The surface that this nanobody covered on the DUF7660 domain-containing protein from a Chitinophagaceae bacterium combined a tyrosine-rich helical face with neighbouring loops and an acidic C-terminal end. All structures and binding effects described here were computed, and none was measured.

Target: MQFPDTNNINSRESFIEFIELLHADLNQNKEKWENSTLETFLETLAQYAKDIQGYYDYSTPGINADTPSWKVFADMLIGASVYE

Starting nanobody: QVQLQESGGGLVQAGDSLRLSCAASGRTLKGVAMGWFRQAPGKEREFVAASSRRTKYADSVKGRFTISRNNAKNTVYLQMNSLKPEDTAVYYCVARPFPSRKRITDPDSMDYWGQGTQVTVSS

Folding the sequences together gives this model.
Amino acid sequence: MQFPDTNNINSRESFIEFIELLHADLNQNKEKWENSTLETFLETLAQYAKDIQGYYDYSTPGINADTPSWKVFADMLIGASVYE
Amino acid sequence: QVQLQESGGGLVQAGDSLRLSCAASGRTLKGVAMGWFRQAPGKEREFVAASSRRTKYADSVKGRFTISRNNAKNTVYLQMNSLKPEDTAVYYCVARPFPSRKRITDPDSMDYWGQGTQVTVSS
Repeated sequence: MQFPDTNNINSRESFIEFIELLHADLNQNKEKWENSTLETFLETLAQYAKDIQGYYDYSTPGINADTPSWKVFADMLIGASVYE
Repeated sequence: QVQLQESGGGLVQAGDSLRLSCAASGRTLKGVAMGWFRQAPGKEREFVAASSRRTKYADSVKGRFTISRNNAKNTVYLQMNSLKPEDTAVYYCVARPFPSRKRITDPDSMDYWGQGTQVTVSS
């Protein structure tokens, strides 16, 4: 999957660039977005935000989702696009 | 690493019920999609059911099969009612720890597969 590496999303500027890429991805690859409407995306964003600590515990031990960061916010947005 | 162990398969008659269980072991599985695929002889692997944010079923089993989950035990169950000879297959427990662009109905979206349990429904 061709989302940017969120490890490099560490500033307001890089987060803005990320959002622009995410928007372009929705326009270009809408069929790959499980949650492609505002209603489903926001509903799922809340659900994935609840679950994302499990993802970090599995994949990247040491990341605490309760510590806000541009990376964590970007990860939540990516997950919300595809979380089933 | 996640390890999946199925149980509950066997030989039954058409119309019977059967309950499959799958215990997962390893790291935390909160938020992990778990489910079942099956493969009949000479056929491709077919999606049966999954439990994630939502429960999803293949059309061929809706109304007859019910997936349920006990997160405290990291266990998923498949209650199979009104079994038909067409349900004869090896049933695989599956898990996907991450959300993915591949659909949950696509066997290639699953990272972990159990060894399978045979379900045989005689007419």

Numbering is sequential along each chain, not by an antibody scheme. Each mutant was built on and compared with the best design so far, called the reference.

## R54K

The binder's Arg54, in CDR2, formed a salt bridge with the target's Glu34. With R54K, binding was predicted to be comparable, and the reference stayed. Lys54 gave up the bridge and hydrogen-bonded, backbone to backbone, with the target's Glu84, which may have compensated.

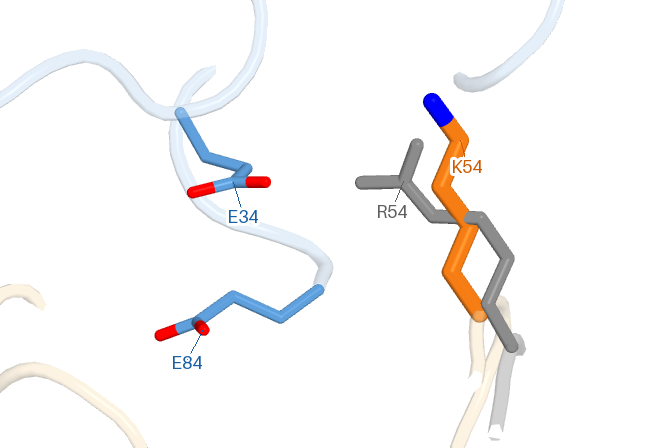
R54K beside the target's Glu34 and Glu84, with the old side chain gray, the new one orange and target residues blue. In every panel, a dashed line is a polar contact in that particular model; a bond that most other predictions lack is treated as absent in the text.

## K56Y

Lys56, also in CDR2, paired with the target's Glu84. With K56Y in place, the modelled target was engaged about as well as by the reference, which was retained. Tyr56 packed against Glu84 and hydrogen-bonded to its backbone, apparently a fair exchange for the charge pair.

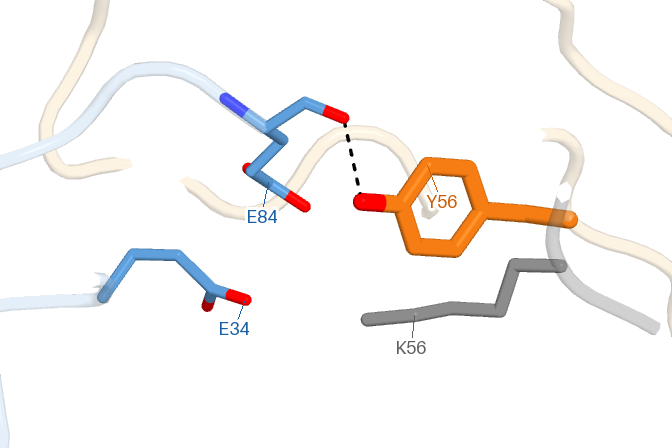
K56Y with the target's Glu34 and Glu84.

## I104L

In CDR3, Ile104 lay against the target's Glu84 and hydrogen-bonded to it through the binder's backbone. Adding I104L made no real difference to predicted binding and was not kept. Leucine preserved both interactions, as suits a similarly sized hydrophobic residue.

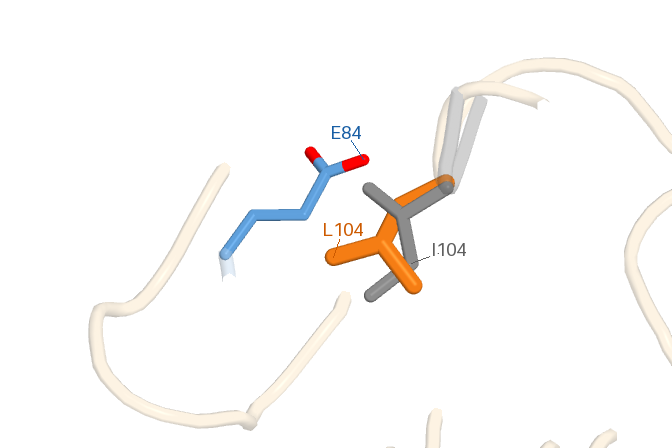
I104L next to the target's Glu84.

## K102I+Y112P

CDR3's Lys102 only grazed the target's Glu84, while Tyr112 packed against and hydrogen-bonded to the target's Tyr58. The computed interaction of K102I+Y112P gained strength, and this mutant became the reference. Ile102 still only brushed Glu84, and Pro112 hardly reached Tyr58. These contacts did not explain the gain, and neither substitution was tested alone.

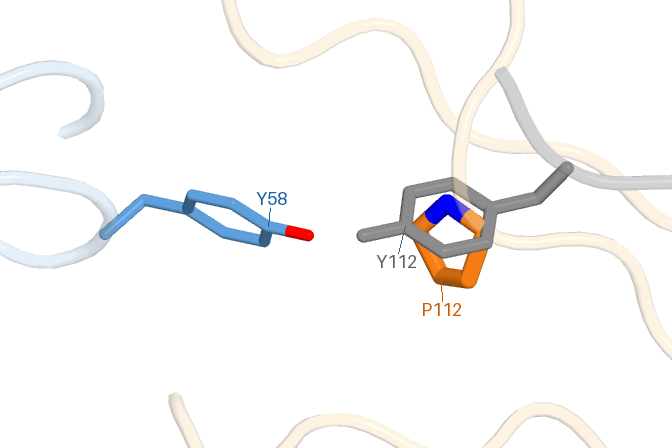
Y112P near the target's Tyr58.

## F98K

Phe98 in CDR3 rested on the target's Tyr55, Tyr58 and Ser59. Once F98K was introduced, the nanobody became a tighter predicted binder, so the substitution was carried forward. Lys98 touched only Tyr55. A positive charge may have suited this acidic target, though no new salt bridge appeared to support that idea.

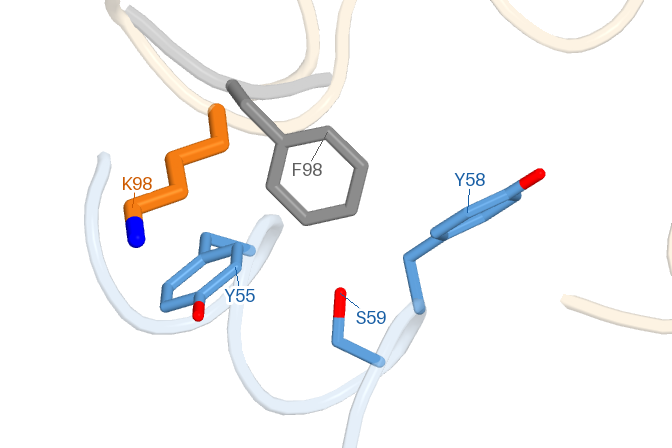
F98K with the target's Tyr55, Tyr58 and Ser59.

## P97F

The adjacent Pro97 packed against the target's Tyr58. With P97F, binding was expected to be far poorer, and proline was kept. Phe97 still met Tyr58, but the binder's Arg27, Val32 and Pro99 lost contacts with the target's Tyr58 backbone, Gly54 and Tyr83, respectively. Replacing a compact, rigid residue probably shifted the loops.

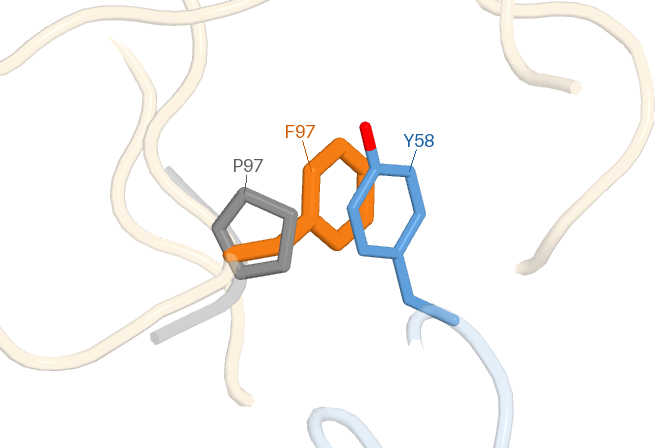
P97F beside the target's Tyr58.

## R103K

Arg103 in CDR3 formed salt bridges with the target's Glu34 and Glu84. With R103K in place, modelled engagement was about as good as before, leaving the reference unchanged. Lys103 retained only the Glu34 bridge, which seemed to be enough.

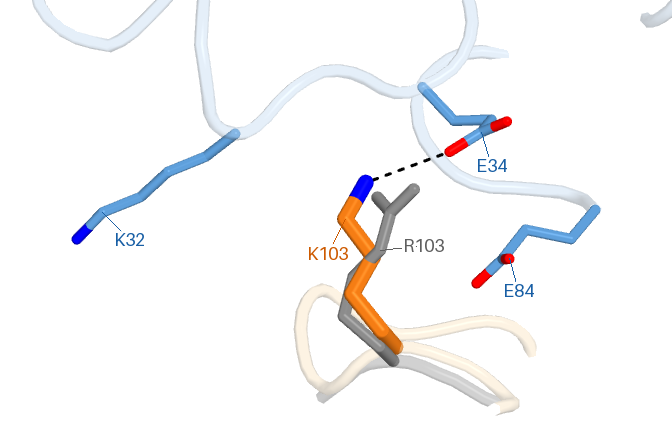
R103K among the target's Lys32, Glu34 and Glu84.

## R103E

R103E reversed the charge of the same arginine, the partner of the target's Glu34 and Glu84. It made predicted binding much weaker and was dropped. The mutant could not be placed reliably on the target, plausibly because those glutamates repelled the new carboxylate.

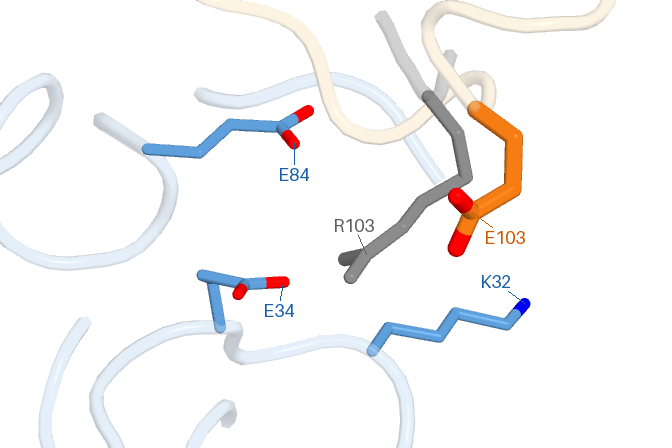
R103E with the target's Lys32, Glu34 and Glu84.

## G31F+P97F

Gly31 in CDR1 lightly touched the target's Asp51 and Tyr83, and Pro97 sat against the target's Tyr58. The computed interaction of G31F+P97F lost strength, and the reference stood. Phe31 found no stable partner, while Phe97 stayed on Tyr58. The binder's Val2 and Arg27 left Tyr58, Leu29 settled there, and Lys30 paired with the target's Asp51. This CDR1 rearrangement may explain why the loss was smaller than with P97F alone.

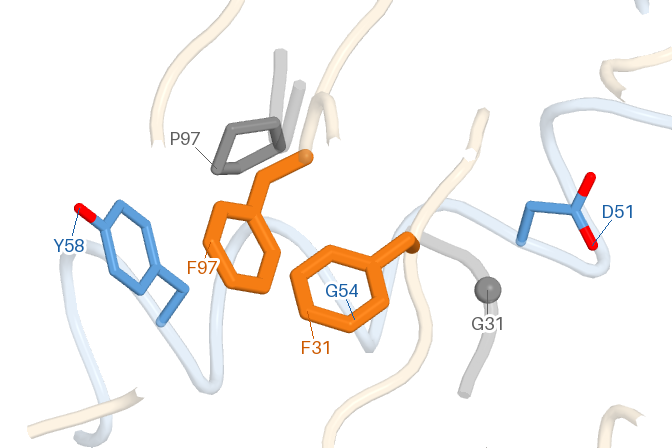
G31F+P97F with the target's Asp51, Gly54 and Tyr58.

## P99A

CDR3's Pro99 nestled among the target's Tyr48, Gly79, Val82 and Tyr83. Once P99A was introduced, the nanobody became a far weaker predicted binder, so the substitution was discarded. No trustworthy bound arrangement emerged. Alanine probably underfilled this hydrophobic patch and loosened the loop.

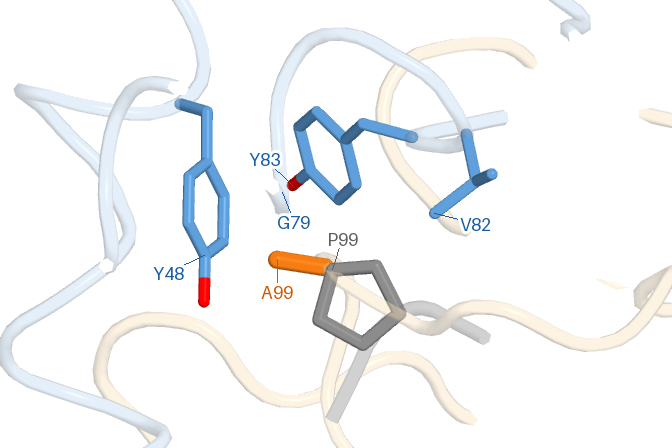
P99A, laid onto the earlier design's pose, with the target's Tyr48, Gly79, Val82 and Tyr83.

## L29G

Leu29 in CDR1 made only glancing contact with the target's Tyr58. With L29G, binding was predicted to be better, and the mutant became the reference. Gly29 had no steady contact, but the binder's Thr28 now packed on Tyr58 and Lys30 on the target's Asp51, while Arg27 and Pro112 left Tyr58. Glycine's flexibility may have let CDR1 settle more favorably.

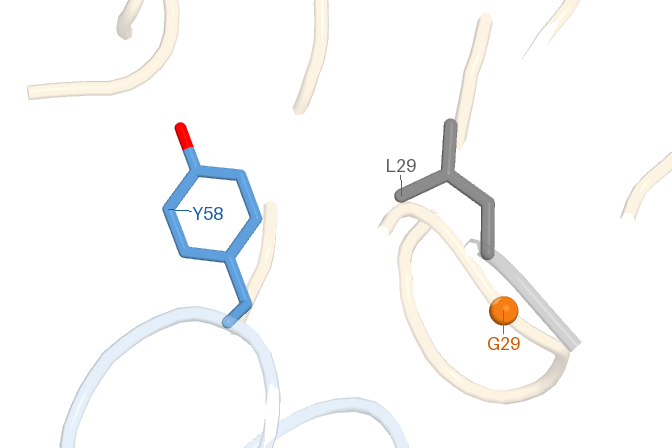
L29G near the target's Tyr58.

## P97F with Gly29

In the new reference, Pro97 still lay against the target's Tyr58. With P97F in place, the modelled target was engaged far less well, and the reference was retained. Phe97 kept that contact, but the binder's Thr28 and Val32 lost theirs with Tyr58, suggesting that the ring disturbed CDR1.

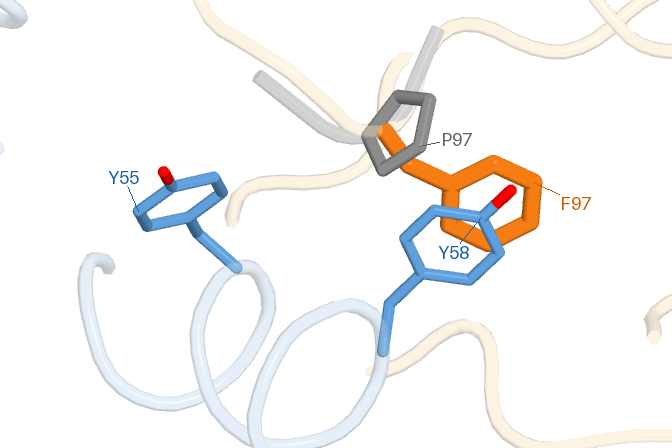
P97F with the target's Tyr55 and Tyr58.

## R53A

CDR2's Arg53 hydrogen-bonded to the target's Asn35, Gln47 and Tyr83 backbone, and packed against Thr44, Gln47, Tyr83 and Glu84. Adding R53A weakened predicted binding, so arginine stayed. Ala53 still touched Tyr83 and Glu84 but made none of the hydrogen bonds, the likely cost of losing a long, polar side chain.

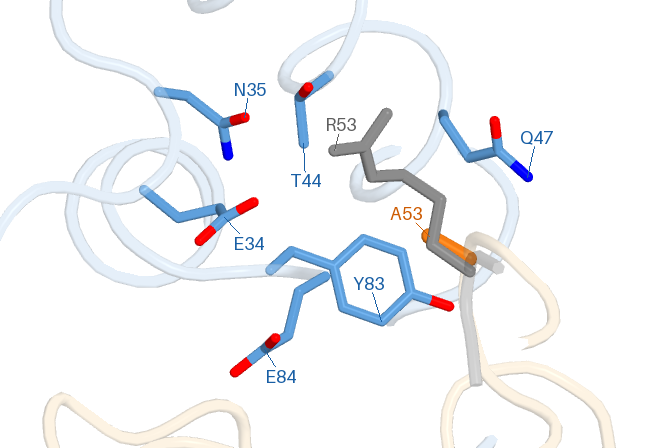
R53A with the target's Glu34, Asn35, Thr44, Gln47, Tyr83 and Glu84.

## R101W

Arg101 in CDR3 formed a salt bridge with the target's Asp25 and packed against Phe3 and Lys32, despite the lysine's like charge. The computed interaction of R101W lost a great deal of strength, and the mutant was set aside. Trp101 lay against the target's Met1, Asn29 and Lys32, which apparently could not replace the Asp25 bridge and Phe3 packing.

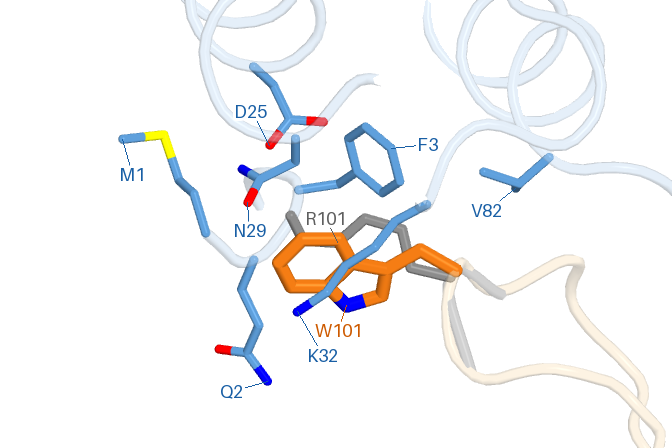
R101W with the target's Met1, Phe3, Asp25, Asn29 and Lys32.

## P97I

P97I put a branched aliphatic residue where Pro97 met the target's Tyr58. Once it was introduced, the nanobody became a much weaker predicted binder, and the reference held. Ile97 touched Tyr58, but the binder's Pro99 slipped off the target's Val82 and Tyr83. Together with the phenylalanine mutants, this suggested that proline mattered for its size or backbone constraint.

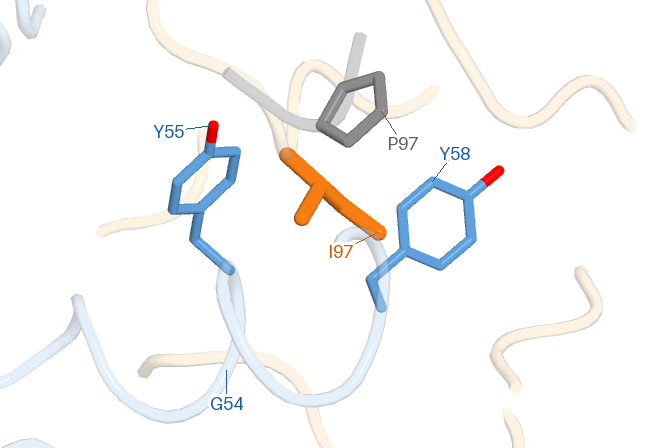
P97I with the target's Gly54, Tyr55 and Tyr58.

## R103W

In this reference, Arg103 paired with the target's Glu34 and hydrogen-bonded to the backbone of the target's Glu31. With R103W, binding was expected to be poorer, and arginine was kept. Trp103 merely packed against Glu34 and Glu84. With lysine tolerated and glutamate far worse, this position appeared to need a positive charge.

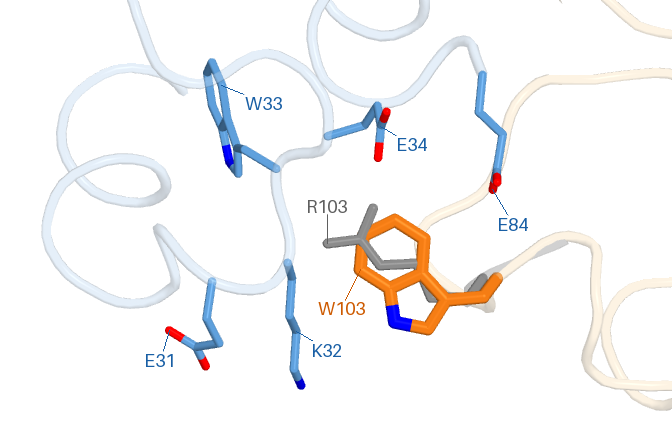
R103W with the target's Glu31, Lys32, Trp33, Glu34 and Glu84.

## The resulting design

The best design carried L29G+F98K+K102I+Y112P. It was predicted to bind far better than the starting nanobody, with moderate confidence in the modelled interface.

Final nanobody: QVQLQESGGGLVQAGDSLRLSCAASGRTGKGVAMGWFRQAPGKEREFVAASSRRTKYADSVKGRFTISRNNAKNTVYLQMNSLKPEDTAVYYCVARPKPSRIRITDPDSMDPWGQGTQVTVSS

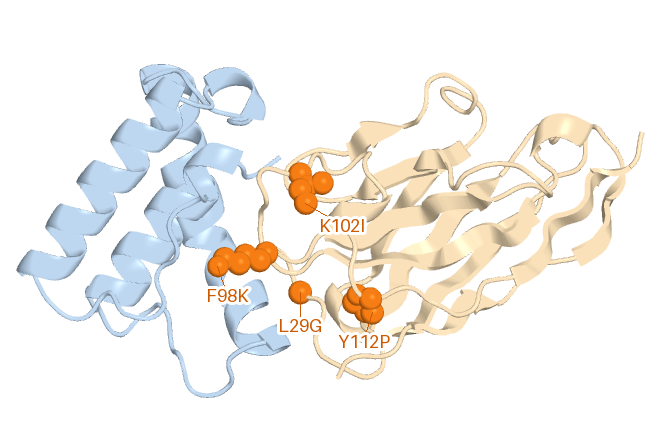
The final complex, with the target pale blue, the binder pale orange and side chains that differ from the start as orange spheres.

## What the target wants

The predictions favored a CDR3 with proline at 97, against the target's Tyr58, and at 99, in the patch formed by Tyr48, Gly79, Val82 and Tyr83. They also favored the binder's Arg101 facing the target's Asp25, arginine or lysine at 103 facing Glu34, and Arg53 reaching Asn35, Gln47 and Tyr83.

Binder positions 54, 56 and 104 each tolerated the alternative tried. Predicted gains came from glycine at 29, lysine at 98 and the K102I+Y112P pair, all of which reduced direct contact at a substituted position or left it marginal. The changes to avoid were larger residues at 97, alanine at 53 or 99, tryptophan at 101 or 103, and a negative charge at 103.